The target was the bacterial DNA polymerase III subunit delta.

Target sequence: MAATKTDSASGITYPQLRQAIAARRLMPIYLLHGEEGYYIDELVKMFESLLPEEERDFNLYTLYGPETGVDTIMDVCQRLPMMAERQVVIVKEAQVIRSDSLNKLHHYALRPNQSTVLVIACRGDKAKGKELLAAIKQNGVIFESKKVSERNILPVISDLIKEKHMTVDPKSLSMLRDYIGTDLARLYNEIDKLSFILGPGAMITPEAIERNIGISKDYNNFEFLDAIINRNAAKSMAIVQYFTANPKNNPVILTVTMLFNFFANLLIYHYTRDKSTAGYMDALGFKNQWQLRNYETASRNYSVRQTIEIISALRECDCRGKGIGSRQNPYDLLKDLTFRILTSSGIIRM

Starting binder sequence: DIDLDDLDDLDPLELLKFMFRQAYEIYKDYYPDDEEGRKNAVRQAVYYARSFLRFKGISLNDPEVLEIFYELMTDEIGMDEDEVEEIMDEFFR

Modelled complex:
């Protein structure tokens, strides 16, 4: 059987490990640990389903960390399967076993029973124990379940949608990231819901997300910027009102900084002499032409004069922790700023 | 301050100063209130301010441009010469 061990630089990925298990390319020991519990739980389900149903009563052992100890785990692992090729031993919630105790499993891991598949599931922090980790690295698989970053979440969402035999437009893909974030359990649940409601072959559209995810709208800075770019006054003010009602999740300084970045780049866009795509890309330092579409739209909606006035107004917004008390509330300042951006306001003093 | 009535005739060096000042004030509030945060805010200010010079045909190595950045950092921000040299070397090497 081909080894599932990856090079030390990247480690084995979740899809690689899933495929190996599905193909029954098994190792005698697996350590599943890390901060992303969703991947750990899904892999455990795969191991639970590994044996034919008729073999599970005698050959599948599910042990719980709070109720078991290392001596019990080793004793079970040394047993021979009953009328089967393999037994499967799953230790759930192994993170509650003390690290020094769990490390004693290295004695077993150095010479594991080849007719046993031992799965150790540790949610949260990575498992410790240098001897155990070394032994499993040598004779088994260590899978680190890492949180998926915002940078990497779009491919994950796209792959899940494909797995459900659906398609998705690019705006909808971004909406799922923006509304749900990187909570994989929630992402899978909501996509499962859409798959059930829409049926096979369906395209996920923005309308389908809003209708069927059925959520009070949790606006974000991306939606605010989009509303500002398009001068959508009603939506812009609704989003500011939402931010005002939800201040812990929507710090004004982040919104102001995002608006400054956009309008500063818009000013560069206005002053760019080479109006070709290449000229704009060079001037703004963009690698992707899609980034220019917002500036093309905004340049028609905001003149050079308006852009300079908006940049000046952003400076005047004193958002750094000062708003509540003797000075204007930062969210009242954001409301005033938003109103100024969206109207042909008078003179903005510098 | 920028005179908005003469937008087509805006002095590129005044636009540079405007952008430096706006970016610094925004990013000063964004970064932690400590020495490294102040330097990061200045780096942002230099980044945005210098982006306009290419479009007006003014060299980044123009001694007047370099002097303006130096004065902004020393006189308006209050950075010492070692801090200013560090940042100028990063952008104008």
């Amino acid at each position: 059987m081909a080894a599932t061990k990856t090079d030390s630089a990247s480690g084995i990925t979740y899809p690689q490990l899933r495929q190996a298990i599905a193909a029954r390319r098994l190792m005698p020991i697996y350590l599943l640990h890390g901060e992303e519990g969703y991947y750990i739980d899904e892999l455990v389900k795969m191991f639970e389903s590994l044996l034919p149903e008729e073999e599970r009563d005698f050959n599948l052992y599910t042990l719980y960390g709070p109720e078991t100890g290392v001596d019990t785990i080793m004793d079970v692992c040394q047993r021979l399967p009953m009328m089967a090729e393999r037994q499967v031993v799953i230790v759930k919630e192994a993170q509650v076993i003390r690290s020094d105790s769990l490390n004693k499993l290295h004695h077993y891991a150095l010479r594991p029973n080849q007719s046993t598949v031992l799965v150790i599931a540790c949610r949260g922090d990575k498992a410790k124990g240098k001897e155990l980790l070394a032994a499993i690295k040598q004779n088994g698989v260590i899978f680190e379940s890492k949180k998926v970053s915002e940078r990497n979440i779009l491919p994950v969402i796209s792959d899940l949608i494909k797995e459900k035999h659906m398609t998705v437009d690019p705006k909808s893909l971004s909406m799922l990231r923006d509304y749900i974030g990187t909570d994989l359990a929630r992402l899978y649940n909501e996509i499962d819901k859409l798959s059930f409601i829409l049926g096979p072959g369906a395209m996920i559209t923005p309308e389908a997300i809003e209708r069927n995810i059925g959520i009070s709208k949790d606006y974000n800075n991306f939606e605010f910027l989009d509303a500002i770019i398009n001068r959508n006054a009603a939506k812009s003010m609704a989003i500011v009102q939402y931010f005002t009602a939800n201040p812990k999740n929507n710090p004004v300084i982040l919104t102001v900084t995002m608006l400054f970045n956009f309008f500063a780049n818009l000013l560069i866009y206005h002053y760019t002499r080479d109006k070709s795509t290449a000229g704009y890309m060079d001037a703004l330092g963009f690698k992707n032409q899609w980034q220019l579409r917002n500036y093309e739209t905004a340049s028609r909606n905001y003149s050079v004069r308006q852009t300079i006035e908006i940049i000046s107004a952003l400076r005047e917004c004193d958002c750094r922790g000062k708003g509540i008390g003797s000075r204007q509330n930062p969210y009242d300042l954001l409301k005033d700023l938003t109103f100024r951006i969206l109207t042909s306001s008078g003179i903005i003093r510098m | 301050d920028i005179d908005l009535d003469d937008l087509d005739d805006l002095d590129p060096l005044e636009l540079l100063k405007f952008m430096f000042r706006q970016a610094y004030e925004i990013y000063k509030d964004y970064y932690p209130d400590d020495e490294e945060g102040r330097k990061n805010a200045v780096r942002q200010a230099v980044y945005y301010a210098r982006s306009f010079l290419r479009f007006k045909g003014i060299s980044l190595n123009d001694p007047e441009v370099l002097e303006i950045f130096y004065e902004l950092m020393t006189d308006e921000i209050g950075m010492d010469e070692d801090e200013v040299e560090e940042i100028m070397d990063e952008f104008f090497r």

All structures and effects on binding described here were predicted by computer, and none was measured in an experiment.

## Step 1: Ile2 and Asp29

With tryptophan in place of Ile2 and glutamine in place of Asp29, the design was expected to be a stronger binder, and both changes were kept. In the binder's first helix, Asp29 had touched target Ile253 but sat near the like-charged Asp318. Neutral Gln29 rested against that aspartate and formed hydrogen bonds involving backbone atoms with target Cys317, Cys319 and Arg320. In the opening loop, Trp2 lost isoleucine's contact with target Met350. Relief of charge repulsion plausibly helped, though neither change was tested alone.

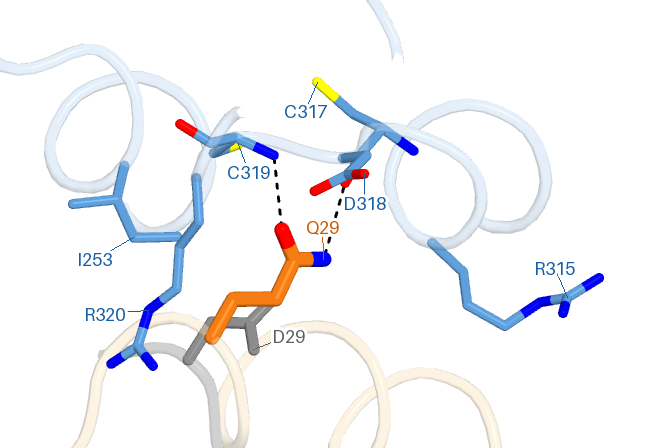
Glutamine (orange) in place of binder Asp29 (gray), with target residues in blue, including Cys317, Asp318, Cys319 and Arg320. These views use one predicted model apiece and draw its polar contacts as dashes; only those that persist from model to model count as bonds in the text.

## Step 2: Asp3

Tryptophan in place of Asp3 was expected to leave binding about the same and was dropped. This loop position had no stable partner before, and the large ring only grazed target Arg305.

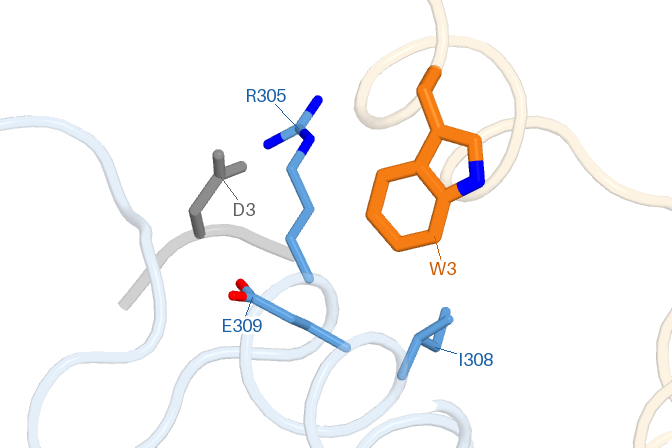
Tryptophan in place of Asp3 near target Arg305, with the old binder overlaid on the new pose.

## Step 3: Gln22

Serine in place of Gln22 was expected to give a much stronger binder and was carried forward. The glutamine, in the first helix, had lain against target Ile311 and Arg315. Serine kept Arg315 and exchanged Ile311 for Phe260, suggesting that a short side chain let the helix settle better against this aromatic surface.

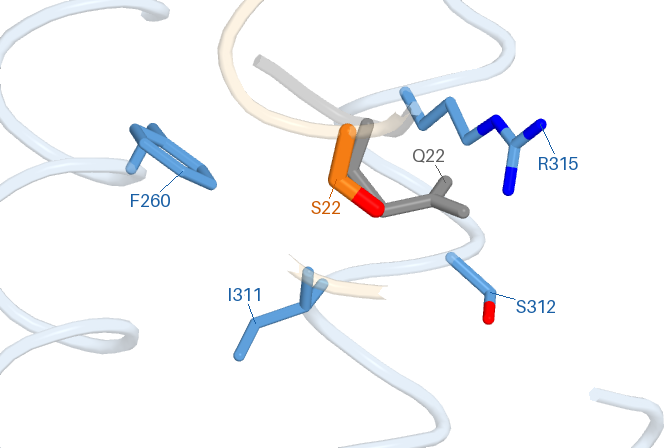
Serine in place of Gln22, with target Phe260, Ile311 and Arg315.

## Step 4: Leu15 and Tyr27

Isoleucine in place of Leu15, together with arginine in place of Tyr27, left expected binding essentially unchanged, so neither first-helix change was kept. Ile15 retained leucine's contact with target Tyr271 and added the hydrophobic Leu267 and Met350. Arg27 stayed against target Thr257 but traded Phe260 for a hydrogen bond to Asn261.

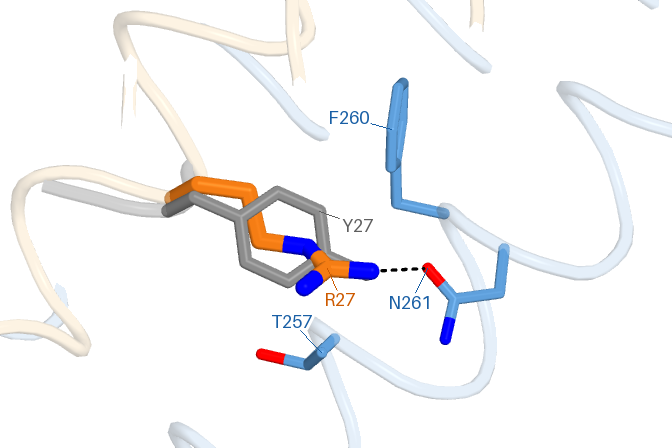
Arginine in place of Tyr27, with target Thr257, Phe260 and Asn261.

## Step 5: Tyr27

On its own, arginine in place of Tyr27 was expected to make a much weaker binder than the best design so far, and it was discarded. Again a hydrogen bond to target Asn261 replaced contact with Phe260, which binder Met19 also lost. The polar bond seemed a poor substitute for aromatic packing, and Ile15 had probably offset that cost in step 4.

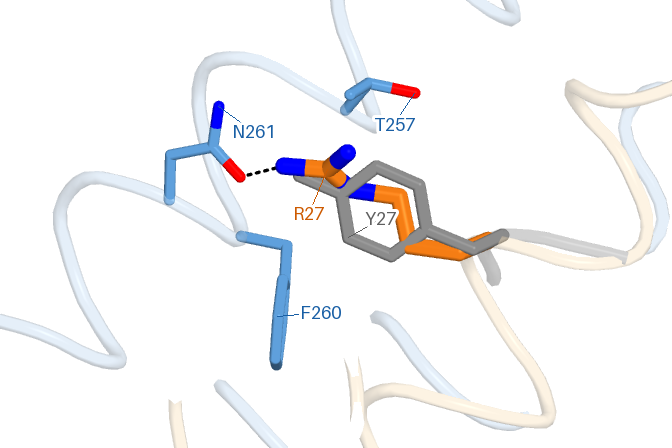
Arginine in place of Tyr27 beside target Thr257, Phe260 and Asn261.

## Step 6: Ile26 and Phe55

A design with valine in place of Ile26 and leucine in place of Phe55 was expected to bind about equally well and was set aside. The shorter Val26, in the first helix, held target Phe260 but lost Leu314 and Arg315. In the second helix, Leu55 kept target Tyr271 and gained Ile268. Loss and gain may have cancelled.

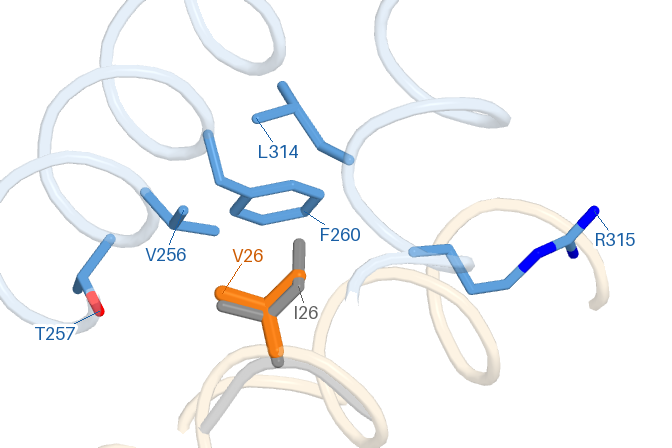
Valine in place of Ile26, with target Phe260, Leu314 and Arg315.

## Step 7: Phe55

Alanine in place of Phe55 was expected to yield a stronger binder, which became the best design so far. The phenyl ring had leaned on target Tyr271, whereas alanine met Thr272 and made a backbone-to-backbone hydrogen bond with Arg273. Binder Phe52 picked up the contact with target Tyr271. Removing bulk may have let the two backbones fit together better.

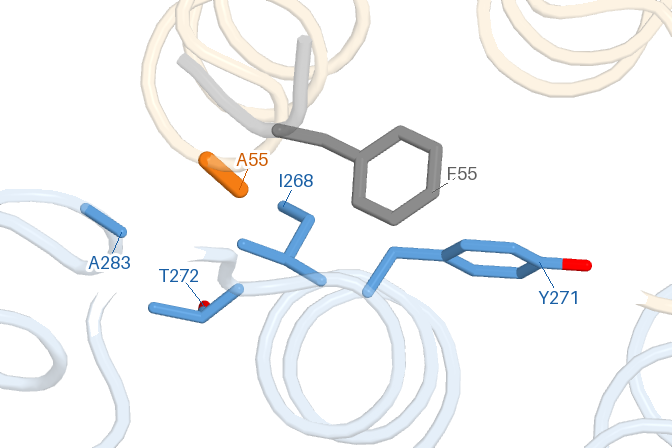
Alanine in place of Phe55 near target Tyr271 and Thr272, with the old binder overlaid on the new pose.

## Step 8: Leu15 and Arg43

Valine in place of Leu15 and glutamine in place of Arg43 made no clear difference to expected binding and were not adopted. Val15 still reached target Tyr271, though no longer Met350. Position 43, in the second helix, made no lasting target contact with either side chain.

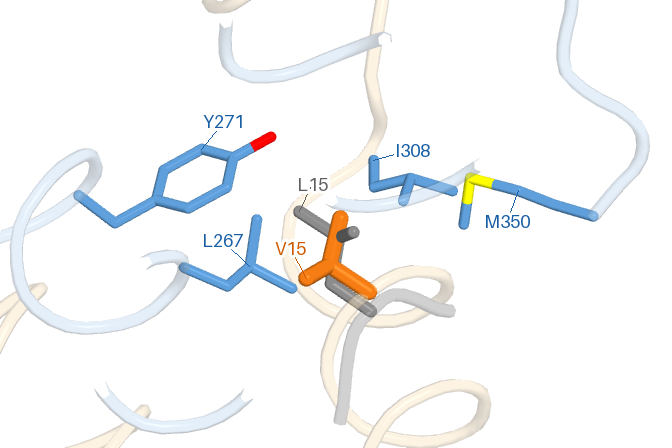
Valine in place of Leu15, with target Tyr271 and Met350.

## Step 9: Ile26 and Ser51

With glycine in place of Ile26 and lysine in place of Ser51, a much weaker binder was expected, and both changes were dropped. Glycine gave up all of isoleucine's packing against target Thr257, Phe260 and Leu314. In the second helix, Ser51 had only brushed the target, while Lys51 lay along its Ile268 and Leu284 and hydrogen-bonded to Asn265 and the Leu284 backbone. Lost packing and glycine's tendency to destabilize helices seemed the likelier cause, but lysine could not be ruled out.

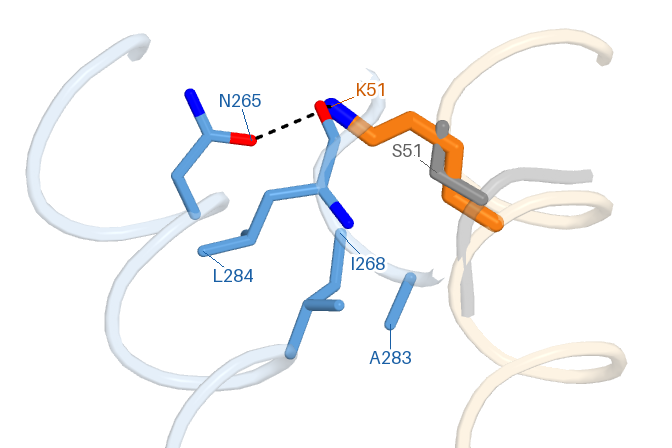
Lysine in place of Ser51, with target Asn265, Ile268 and Leu284.

## Step 10: Glu90

Glutamine in place of Glu90 was expected to make the binder neither stronger nor weaker and was left out. It removed a charge from the fourth helix, at a position where neither residue engaged the target consistently.

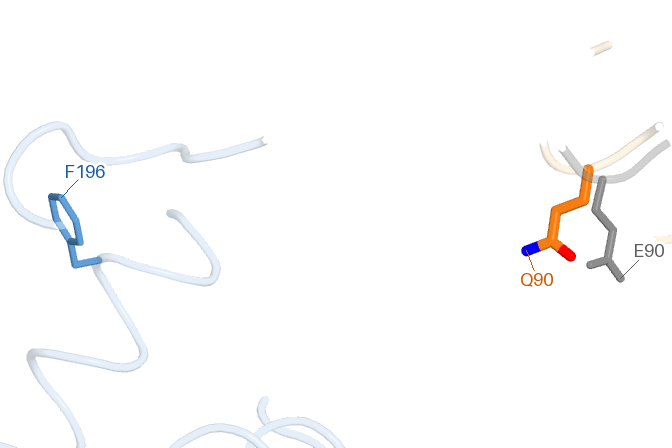
Glutamine in place of Glu90, with target Phe196.

## Step 11: Glu14 and Glu36

With arginine in place of Glu14 and valine in place of Glu36, expected binding stayed level, and neither change was retained. Arg14 lost glutamate's faint contact with target Met350 from the first helix. Position 36, in the second, had no steady partner before or after.

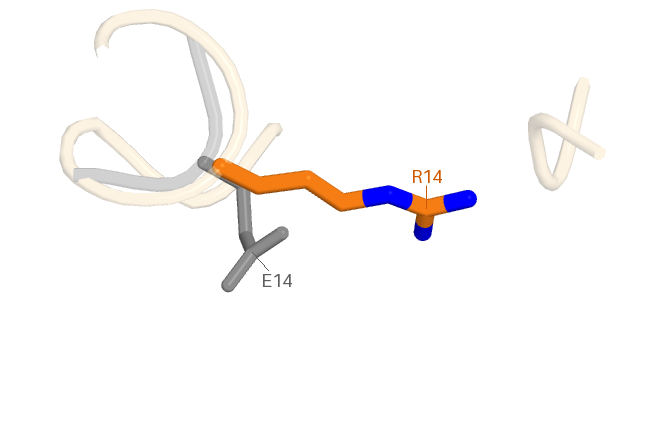
Arginine in place of Glu14, with no target residue near enough to draw.

## Step 12: Tyr48

Arginine in place of Tyr48 was expected to produce a weaker binder, so tyrosine stayed. From the second helix, it had covered target Phe260 and Ala264 while hydrogen-bonding to Asn261. Arginine bonded to both Asn261 and Asn265 but lost the packing. As at binder position 27, an extra hydrogen bond apparently could not replace a ring against target Phe260.

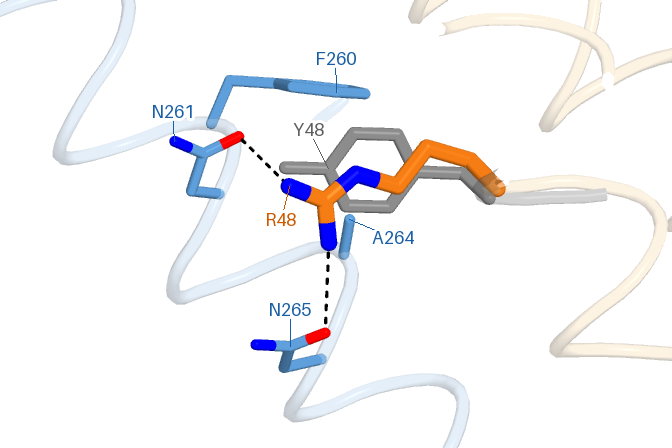
Arginine in place of Tyr48, with target Phe260, Asn261, Ala264 and Asn265.

## Step 13: Trp2

Leucine in place of Trp2 was expected to give a binder of similar strength and was not kept. Trp2 had by now come to rest on target Met350, while leucine met Ile308 instead. The loop seemed to tolerate either hydrophobic arrangement.

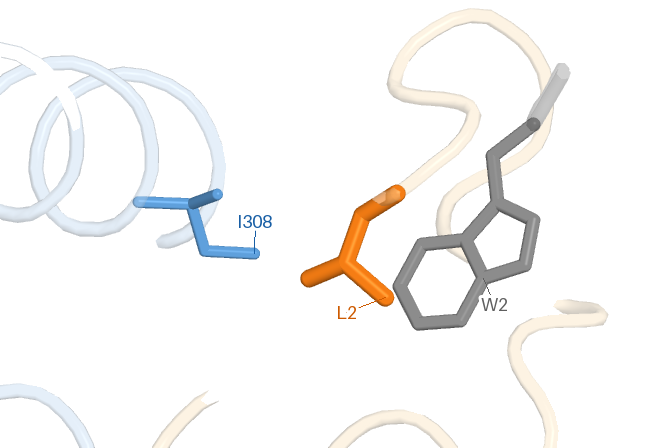
Leucine in place of Trp2 near target Ile308, with the old binder overlaid on the new pose.

## Step 14: Phe52

Valine in place of Phe52 left expected binding much as it was, and phenylalanine remained. Valine preserved this second-helix contact with target Tyr271 and added Ile268, which binder Met19 lost. An aromatic ring appeared dispensable here.

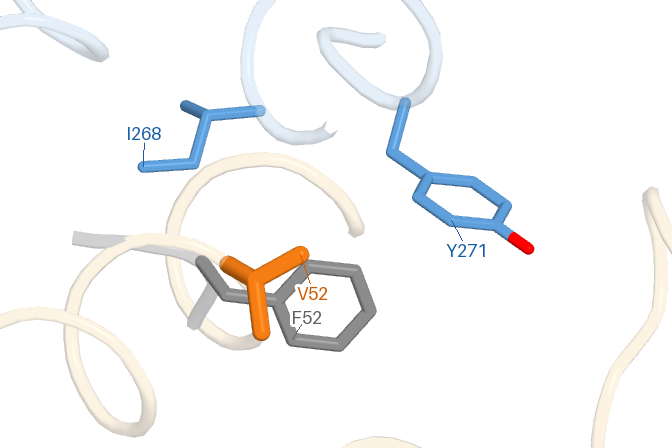
Valine in place of Phe52, with target Ile268 and Tyr271.

## The resulting design

The best design overall came from step 7 and carried Trp2, Ser22, Gln29 and Ala55. It was expected to be a much stronger binder than the starting design, and its interface was predicted with confidence.

Final binder sequence: DWDLDDLDDLDPLELLKFMFRSAYEIYKQYYPDDEEGRKNAVRQAVYYARSFLRAKGISLNDPEVLEIFYELMTDEIGMDEDEVEEIMDEFFR

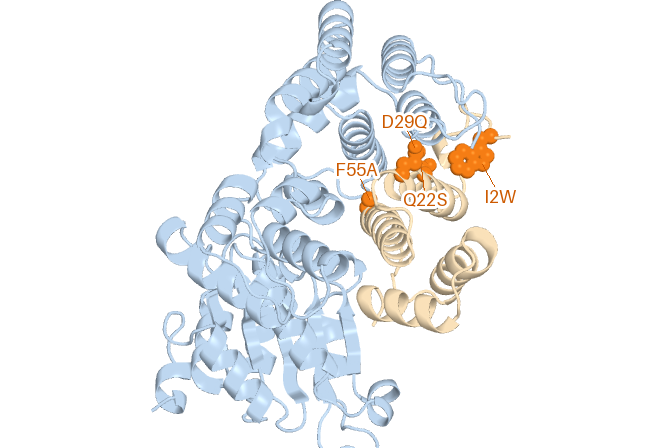
The final complex, with the target pale blue, the binder pale orange and side chains that differ from the start as orange spheres.

The predictions favored a binder that surrounded target Phe260 with hydrophobic packing: aromatic rings at binder positions 27 and 48, a branched side chain at 26, and a small residue at 22. Binder Leu15, Phe18, Met19 and Phe52 extended this nonpolar face, with valine tolerated at 15 and 52. At the edges, the preferred designs had alanine at 55, against the target backbone at Arg273, and neutral, hydrogen-bonding glutamine at 29, near target Asp318, although that change was never isolated. The predictions argued against trading either tyrosine for arginine alone, even for an added hydrogen bond, and against combining glycine at 26 with lysine at 51. Changes at positions with little target contact offered no predicted gain.